Scientist: The target is a GGDEF domain-containing protein from Actinomycetota: MAVGDTYNIDHVANEIRRLRAAGVTQVCLLVCTAGEPDSSSPPGATTHAAVLRKAAHLFLISLRATDLVVRVADDRFAVLLSNADHSAGYRVRQRLWEQAAMLNLESGPPLLELQVDVYSGPPVARRLCRHLTQSPGSHVSAAVEGPDGS

The starting nanobody, numbered sequentially along its chain, is: EVQLVESGGGLVRAGGSLRLSCAASLRIFNSNLYDIGWFRQDPGKEREFVAAIILLVDDTSYPDSVKGRFTISKDNARNAVYLQMNNLKPEDTAVYYCAVARVGGFSAESIDYWGQGTQVTVSS

Co-folded model of the target and the binder:
Amino acid sequence: MAVGDTYNIDHVANEIRRLRAAGVTQVCLLVCTAGEPDSSSPPGATTHAAVLRKAAHLFLISLRATDLVVRVADDRFAVLLSNADHSAGYRVRQRLWEQAAMLNLESGPPLLELQVDVYSGPPVARRLCRHLTQSPGSHVSAAVEGPDGS
Amino acid sequence: EVQLVESGGGLVRAGGSLRLSCAASLRIFNSNLYDIGWFRQDPGKEREFVAAIILLVDDTSYPDSVKGRFTISKDNARNAVYLQMNNLKPEDTAVYYCAVARVGGFSAESIDYWGQGTQVTVSS
């Protein structure tokens, strides 16, 4: 029996819709790419799995219970922050980087490096697929689609 | 509050198959930061790790005693985890428990929630 991936882009879009229905008008999306520092070649399967396990732990200790984390690619996660503006998104990115450095120091290899792209703006739901399928490392502010386009 | 409900246990002949199910509360699946899996226990013995999946990254783990015969999988739509047990042997006879932990790594000491258990009996 194969493991499904129903927690990809559709799950994030559905949560954004749920938040809008509940009156939440500001959301922020972080697209996180997990890997090893200074990696010029793909890791072996065991090392890759260990890096991903470390990323899962990082999210657990760094994010609130209300934040959504969804795997969207082999090495990529979407983190949805409710009730968050641009500055909150950048503060969470900084916290993730600080906590990753602490976790690396405490647990040793394999070292986790997290690349974090921040996307913010009231109407991210319809554009989510475009942003998640674009190249990692690009920052794209969502164009406003929200209340005036509803 | 997390609720875990196992089903699918029963009596089966050696060489047969069973599929166990664990229905987990929506809270577990809304927060992808859990490991979920299975332990088993013979009377008078400690619980033995059988299978685990880290929900966020779909990483699975099995001991050598069941590797190749047992497969853990998840169904996000039903908020459920399954244990497919093939080529069952009499030594697989045990009570099987669904288990959940909030931290990476999946050991008896780190389990936050246990199910009530379901009996699996494998006859010769």

Colleague: Every structure and outcome here comes from computation, with nothing measured in an assay.

Scientist: What does D59W do in the binder's CDR2?

Colleague: D59 has no assignable contacts, because the starting design cannot be placed reliably. The variant ranks lower. It is also unplaced, leaving no structural explanation.

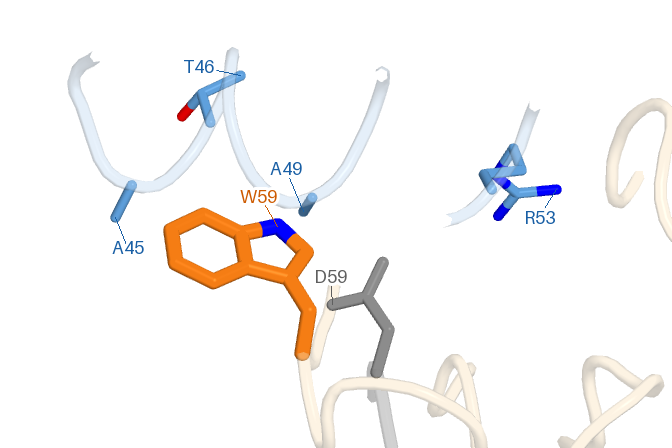
D59W near target A49 and R53, with the old side chain gray, the new one orange and target residues blue. Here and below, any dashes link polar atoms that lie close in one sampled model; a bond that most other predictions lack is treated as absent in the text.

Scientist: And L56M+V57W, in the same loop?

Colleague: Their original partners are likewise unknown. The calculation disfavors these larger side chains, and the binding mode stays unresolved.

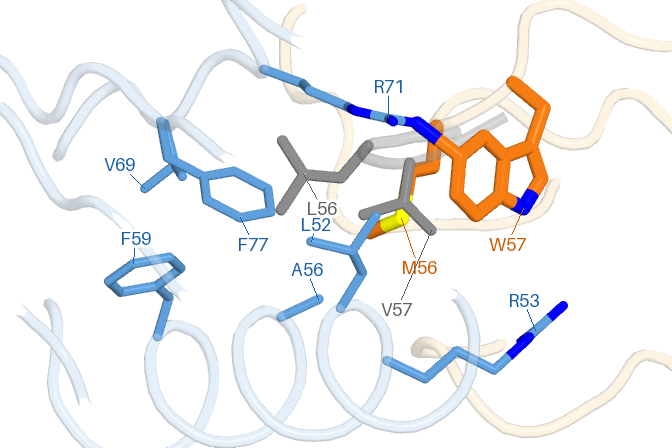
L56M+V57W with target L52, A56, F59 and F77.

Scientist: What about D59E?

Colleague: This lengthens the unplaced aspartate while keeping its charge. Predicted affinity falls, again without a dependable structure to say why.

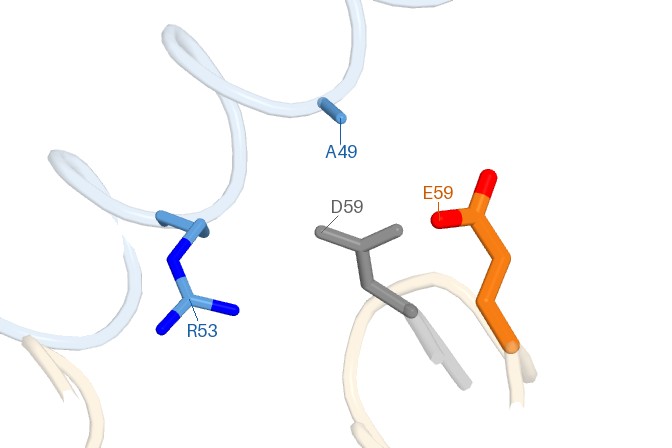
D59E beside target A49 and R53.

Scientist: How does I28L fare in CDR1?

Colleague: I28 has no known partner either. The variant ranks higher and becomes the working design, now with a credible binding geometry. L28 makes no consistent target contact, so the changed branching may act indirectly, through loop shape.

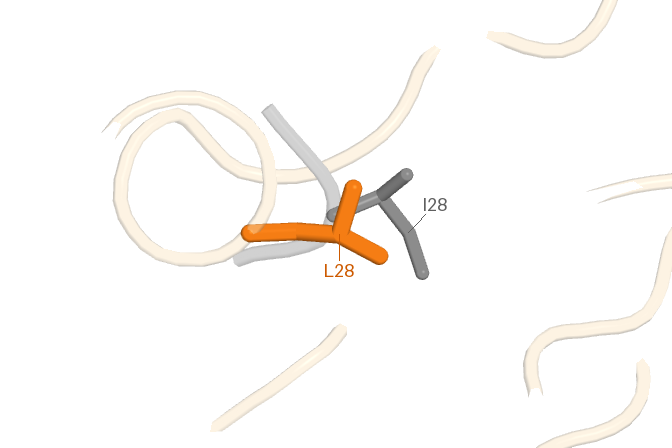
I28L, with no target residue close enough to draw.

Scientist: On that background, what about I54L+L56S?

Colleague: In CDR2, I54 grazes target R53 and A56, while L56 nestles against target A56, F59, V69, V70 and F77. Predicted affinity falls sharply, and the placement becomes uncertain. Small, polar serine probably cannot fill that hydrophobic patch, though I54L may contribute.

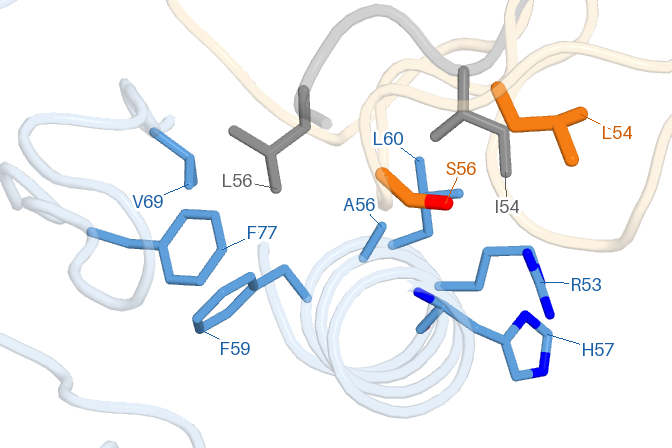
I54L+L56S overlaid on the earlier pose, near target R53, A56, F59 and F77.

Scientist: And S31F+L56M?

Colleague: Binder S31 forms a backbone-to-backbone hydrogen bond with target V69, and L56 occupies that hydrophobic patch. This pair is strongly disfavored, with no reliable complex. Flexible methionine may fit less snugly than leucine, but the two effects cannot be separated.

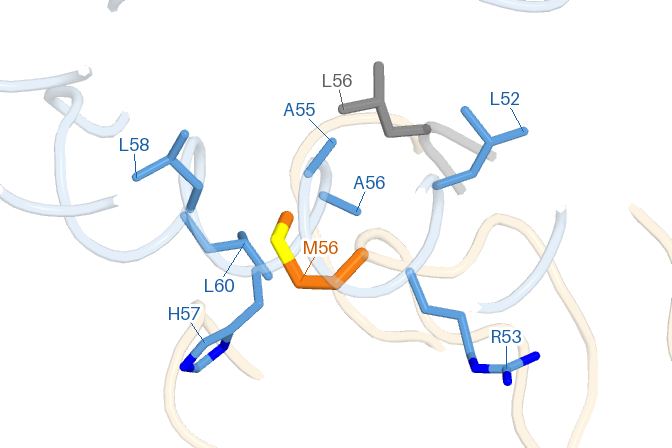
L56M overlaid on the earlier pose, near target L52, R53 and A56.

Scientist: What happens with D59Q?

Colleague: Binder D59 lies against target R53 and forms a salt bridge with it. The variant ranks far lower and loses its defined placement. Neutral glutamine cannot keep the charge pairing. Since glutamate was also disfavored on the starting design, length may matter too.

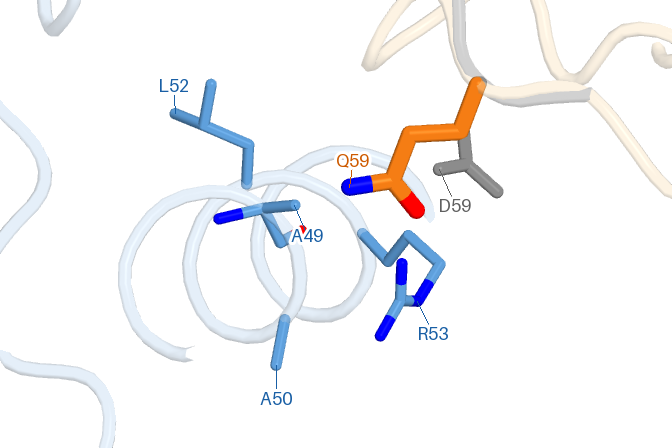
D59Q overlaid on the earlier pose, near target A49 and R53.

Scientist: And L33W in CDR1?

Colleague: L33 rests against target F59, L60, L63, A65 and V69. Predicted affinity drops steeply, and the geometry is no longer trustworthy. This nonpolar site plausibly lacks room for an indole ring.

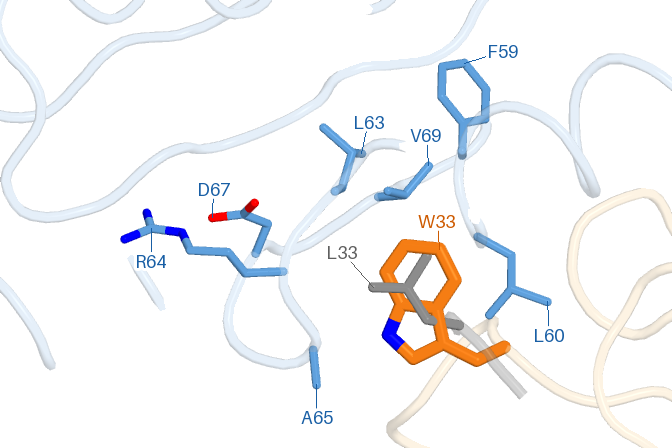
L33W among target F59, L60, L63, A65 and V69.

Scientist: What about its neighbor, with N32S?

Colleague: Binder N32 contacts target V69 and hydrogen-bonds to its backbone. The calculation disfavors serine and cannot settle on a placement. The shorter side chain may not reach that backbone.

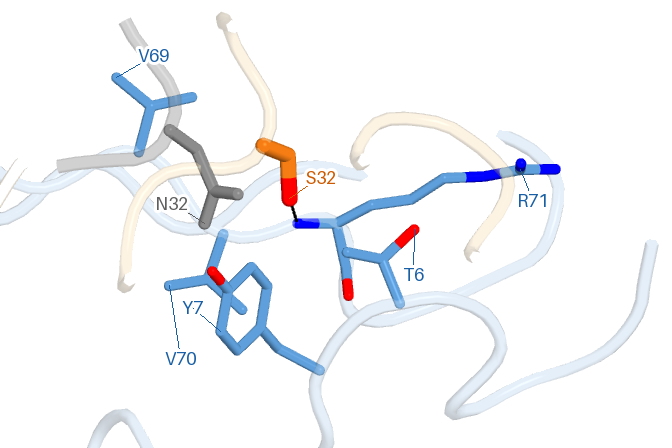
N32S near target V69, V70 and R71.

Scientist: How does F29S+I54M do?

Colleague: Binder F29 only brushes target H11, and I54 has its light contact with target R53 and A56. Predicted affinity rises substantially, making this the working design. The binder shifts: S29 meets target A65, M54 lies against target R53, and V103 in CDR3 gains target A56 and H57. Binder N30 loses target H11, and S31 loses its bond to target V69. The new seating may suit the helix around target A56 better, but neither substitution can take sole credit.

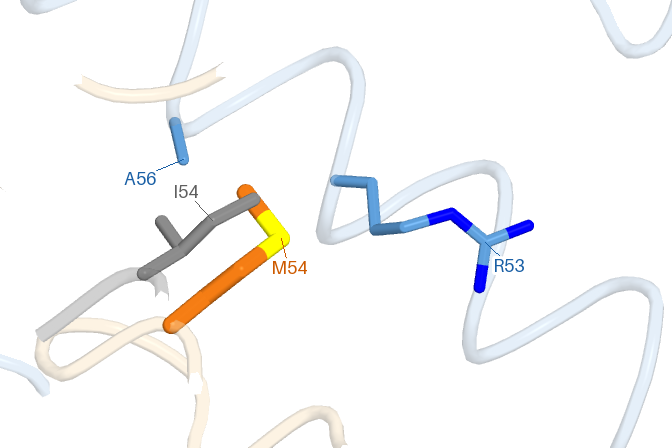
I54M beside target R53 and A56.

Scientist: From there, what does N30G do?

Colleague: Binder N30 now hydrogen-bonds to the backbone of target D67. The variant ranks lower. Glycine only skims target N8, H11 and L68 to V70, while binder R27 gains a hydrogen bond to target H11. That apparently fails to offset the lost asparagine bond or a floppier loop.

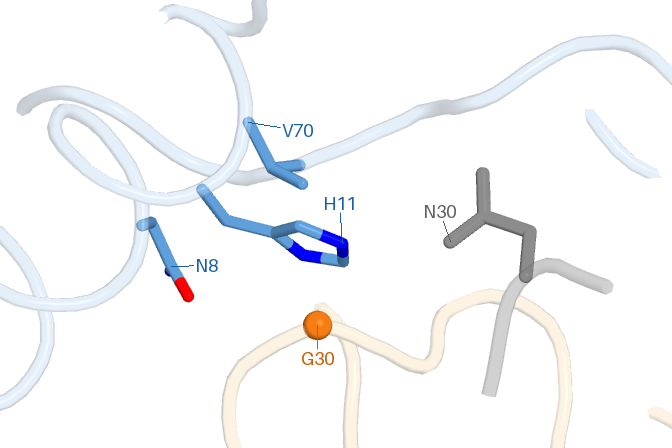
N30G near target N8, H11 and V70, with the old binder overlaid on the new pose.

Scientist: And N32L?

Colleague: Binder N32 still bonds to the target's V69 backbone. Leucine is heavily disfavored, leaving the complex ill-defined. It is similar in size but cannot make a side-chain hydrogen bond. Together with serine, this suggests that both polarity and reach matter.

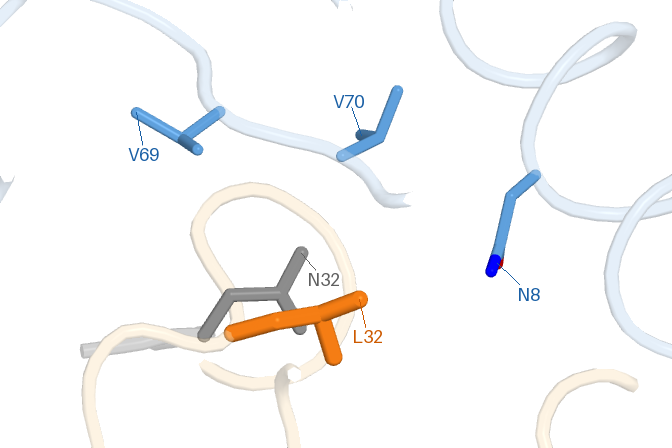
N32L near target N8, V69 and V70.

Scientist: What about L56K+V57T?

Colleague: Binder L56 sits in its hydrophobic patch, while V57 touches target L52 and F77 and hydrogen-bonds through its backbone to target R71. Predicted affinity falls a long way, with no credible placement. Burying a charge and a hydroxyl there is probably costly, though their shares are unknown.

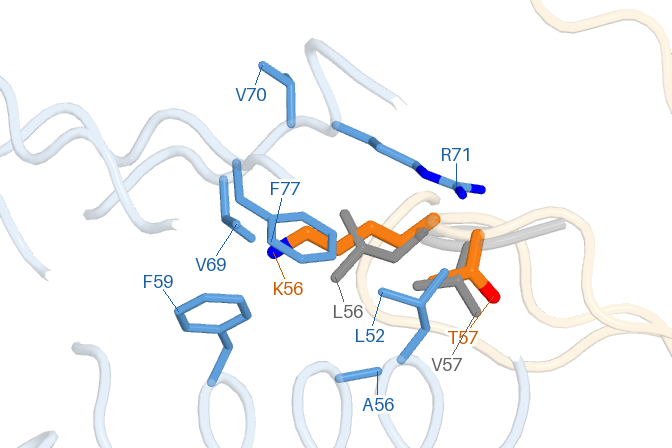
L56K+V57T overlaid on the earlier pose, among target L52, F59, V69 and F77.

Scientist: And N32W+M54Q?

Colleague: Binder N32 holds the target's V69 backbone, and M54 leans on target R53. The pair ranks much lower and cannot be positioned with confidence. Tryptophan may crowd the strand, and glutamine may cover the arginine's aliphatic stem less well. Either could be responsible.

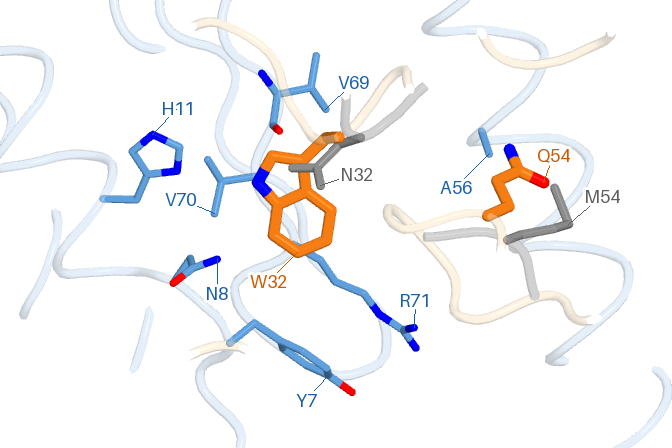
N32W+M54Q with target Y7, N8, A56 and V69.

Scientist: How about S29A+L33Y?

Colleague: Binder S29 contacts target A65, and L33 contacts target F59, L60 and V69. The calculation strongly disfavors the variant, and its binding mode is unclear. Like tryptophan, tyrosine may be too bulky at 33, although losing the serine hydroxyl could also matter.

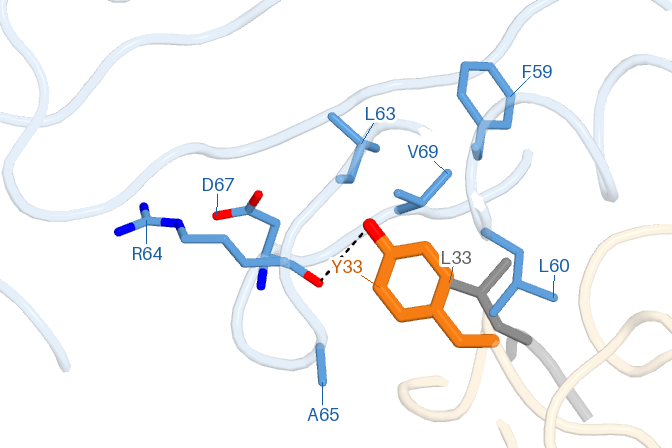
L33Y among target F59, L60, A65 and V69.

Scientist: What does S31F+G105R do?

Colleague: Neither S31 in CDR1 nor G105 in CDR3 has a persistent target contact at this stage. Predicted affinity rises, and both substitutions are kept. The new side chains also lack lasting contacts. Elsewhere, binder S29 gains target T66, N30 forms a backbone-to-backbone bond with target A65, and framework N76 hydrogen-bonds to target D5, while V103 loses target H57. The effect is probably indirect and cannot be assigned to either substitution.

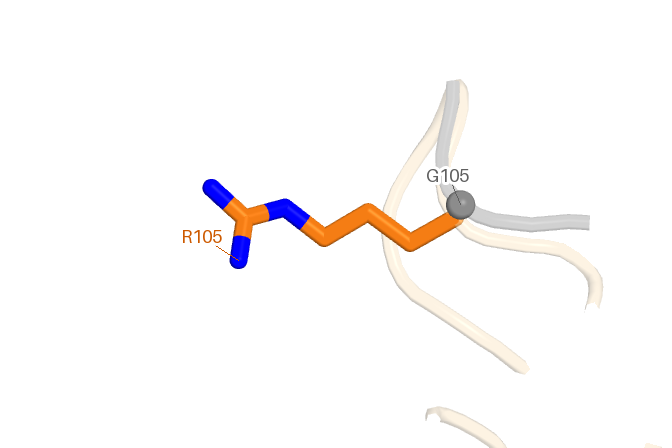
G105R, with no target residue close enough to draw.

Scientist: Which design comes out best overall?

Colleague: The one carrying I28L+F29S+S31F+I54M+G105R, which ranks far above the start and has a confidently predicted interface: EVQLVESGGGLVRAGGSLRLSCAASLRLSNFNLYDIGWFRQDPGKEREFVAAIMLLVDDTSYPDSVKGRFTISKDNARNAVYLQMNNLKPEDTAVYYCAVARVGRFSAESIDYWGQGTQVTVSS

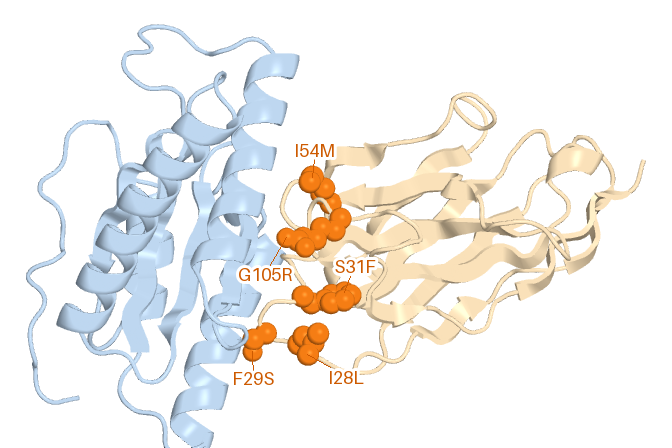
The final complex, with the target pale blue, the binder pale orange and side chains differing from the start as orange spheres.

Scientist: So what does this target want from a binder?

Colleague: The predictions favor compact aliphatic side chains on its hydrophobic face: binder L33 against target F59 and L60, L56 against target A56, F59, V69, V70 and F77, and V57 against target L52 and F77. The evidence for 56 and 57 comes only from paired substitutions.

Around that core, they favor aspartate at binder 59 to pair with target R53, and asparagines at 30 and 32, both engaging target backbone. Serine at 29 and methionine at 54 are favored as a pair. Binder N76 contacts target D5 and Y7, while R102 and V103 cover target L60, though none of those three was varied.

The calculations argue against aromatics at binder 33, polar or charged residues at 56, and replacing N30, N32 or D59. Positions without steady contacts, such as 28, are still worth exploring, since they may influence how the loops sit.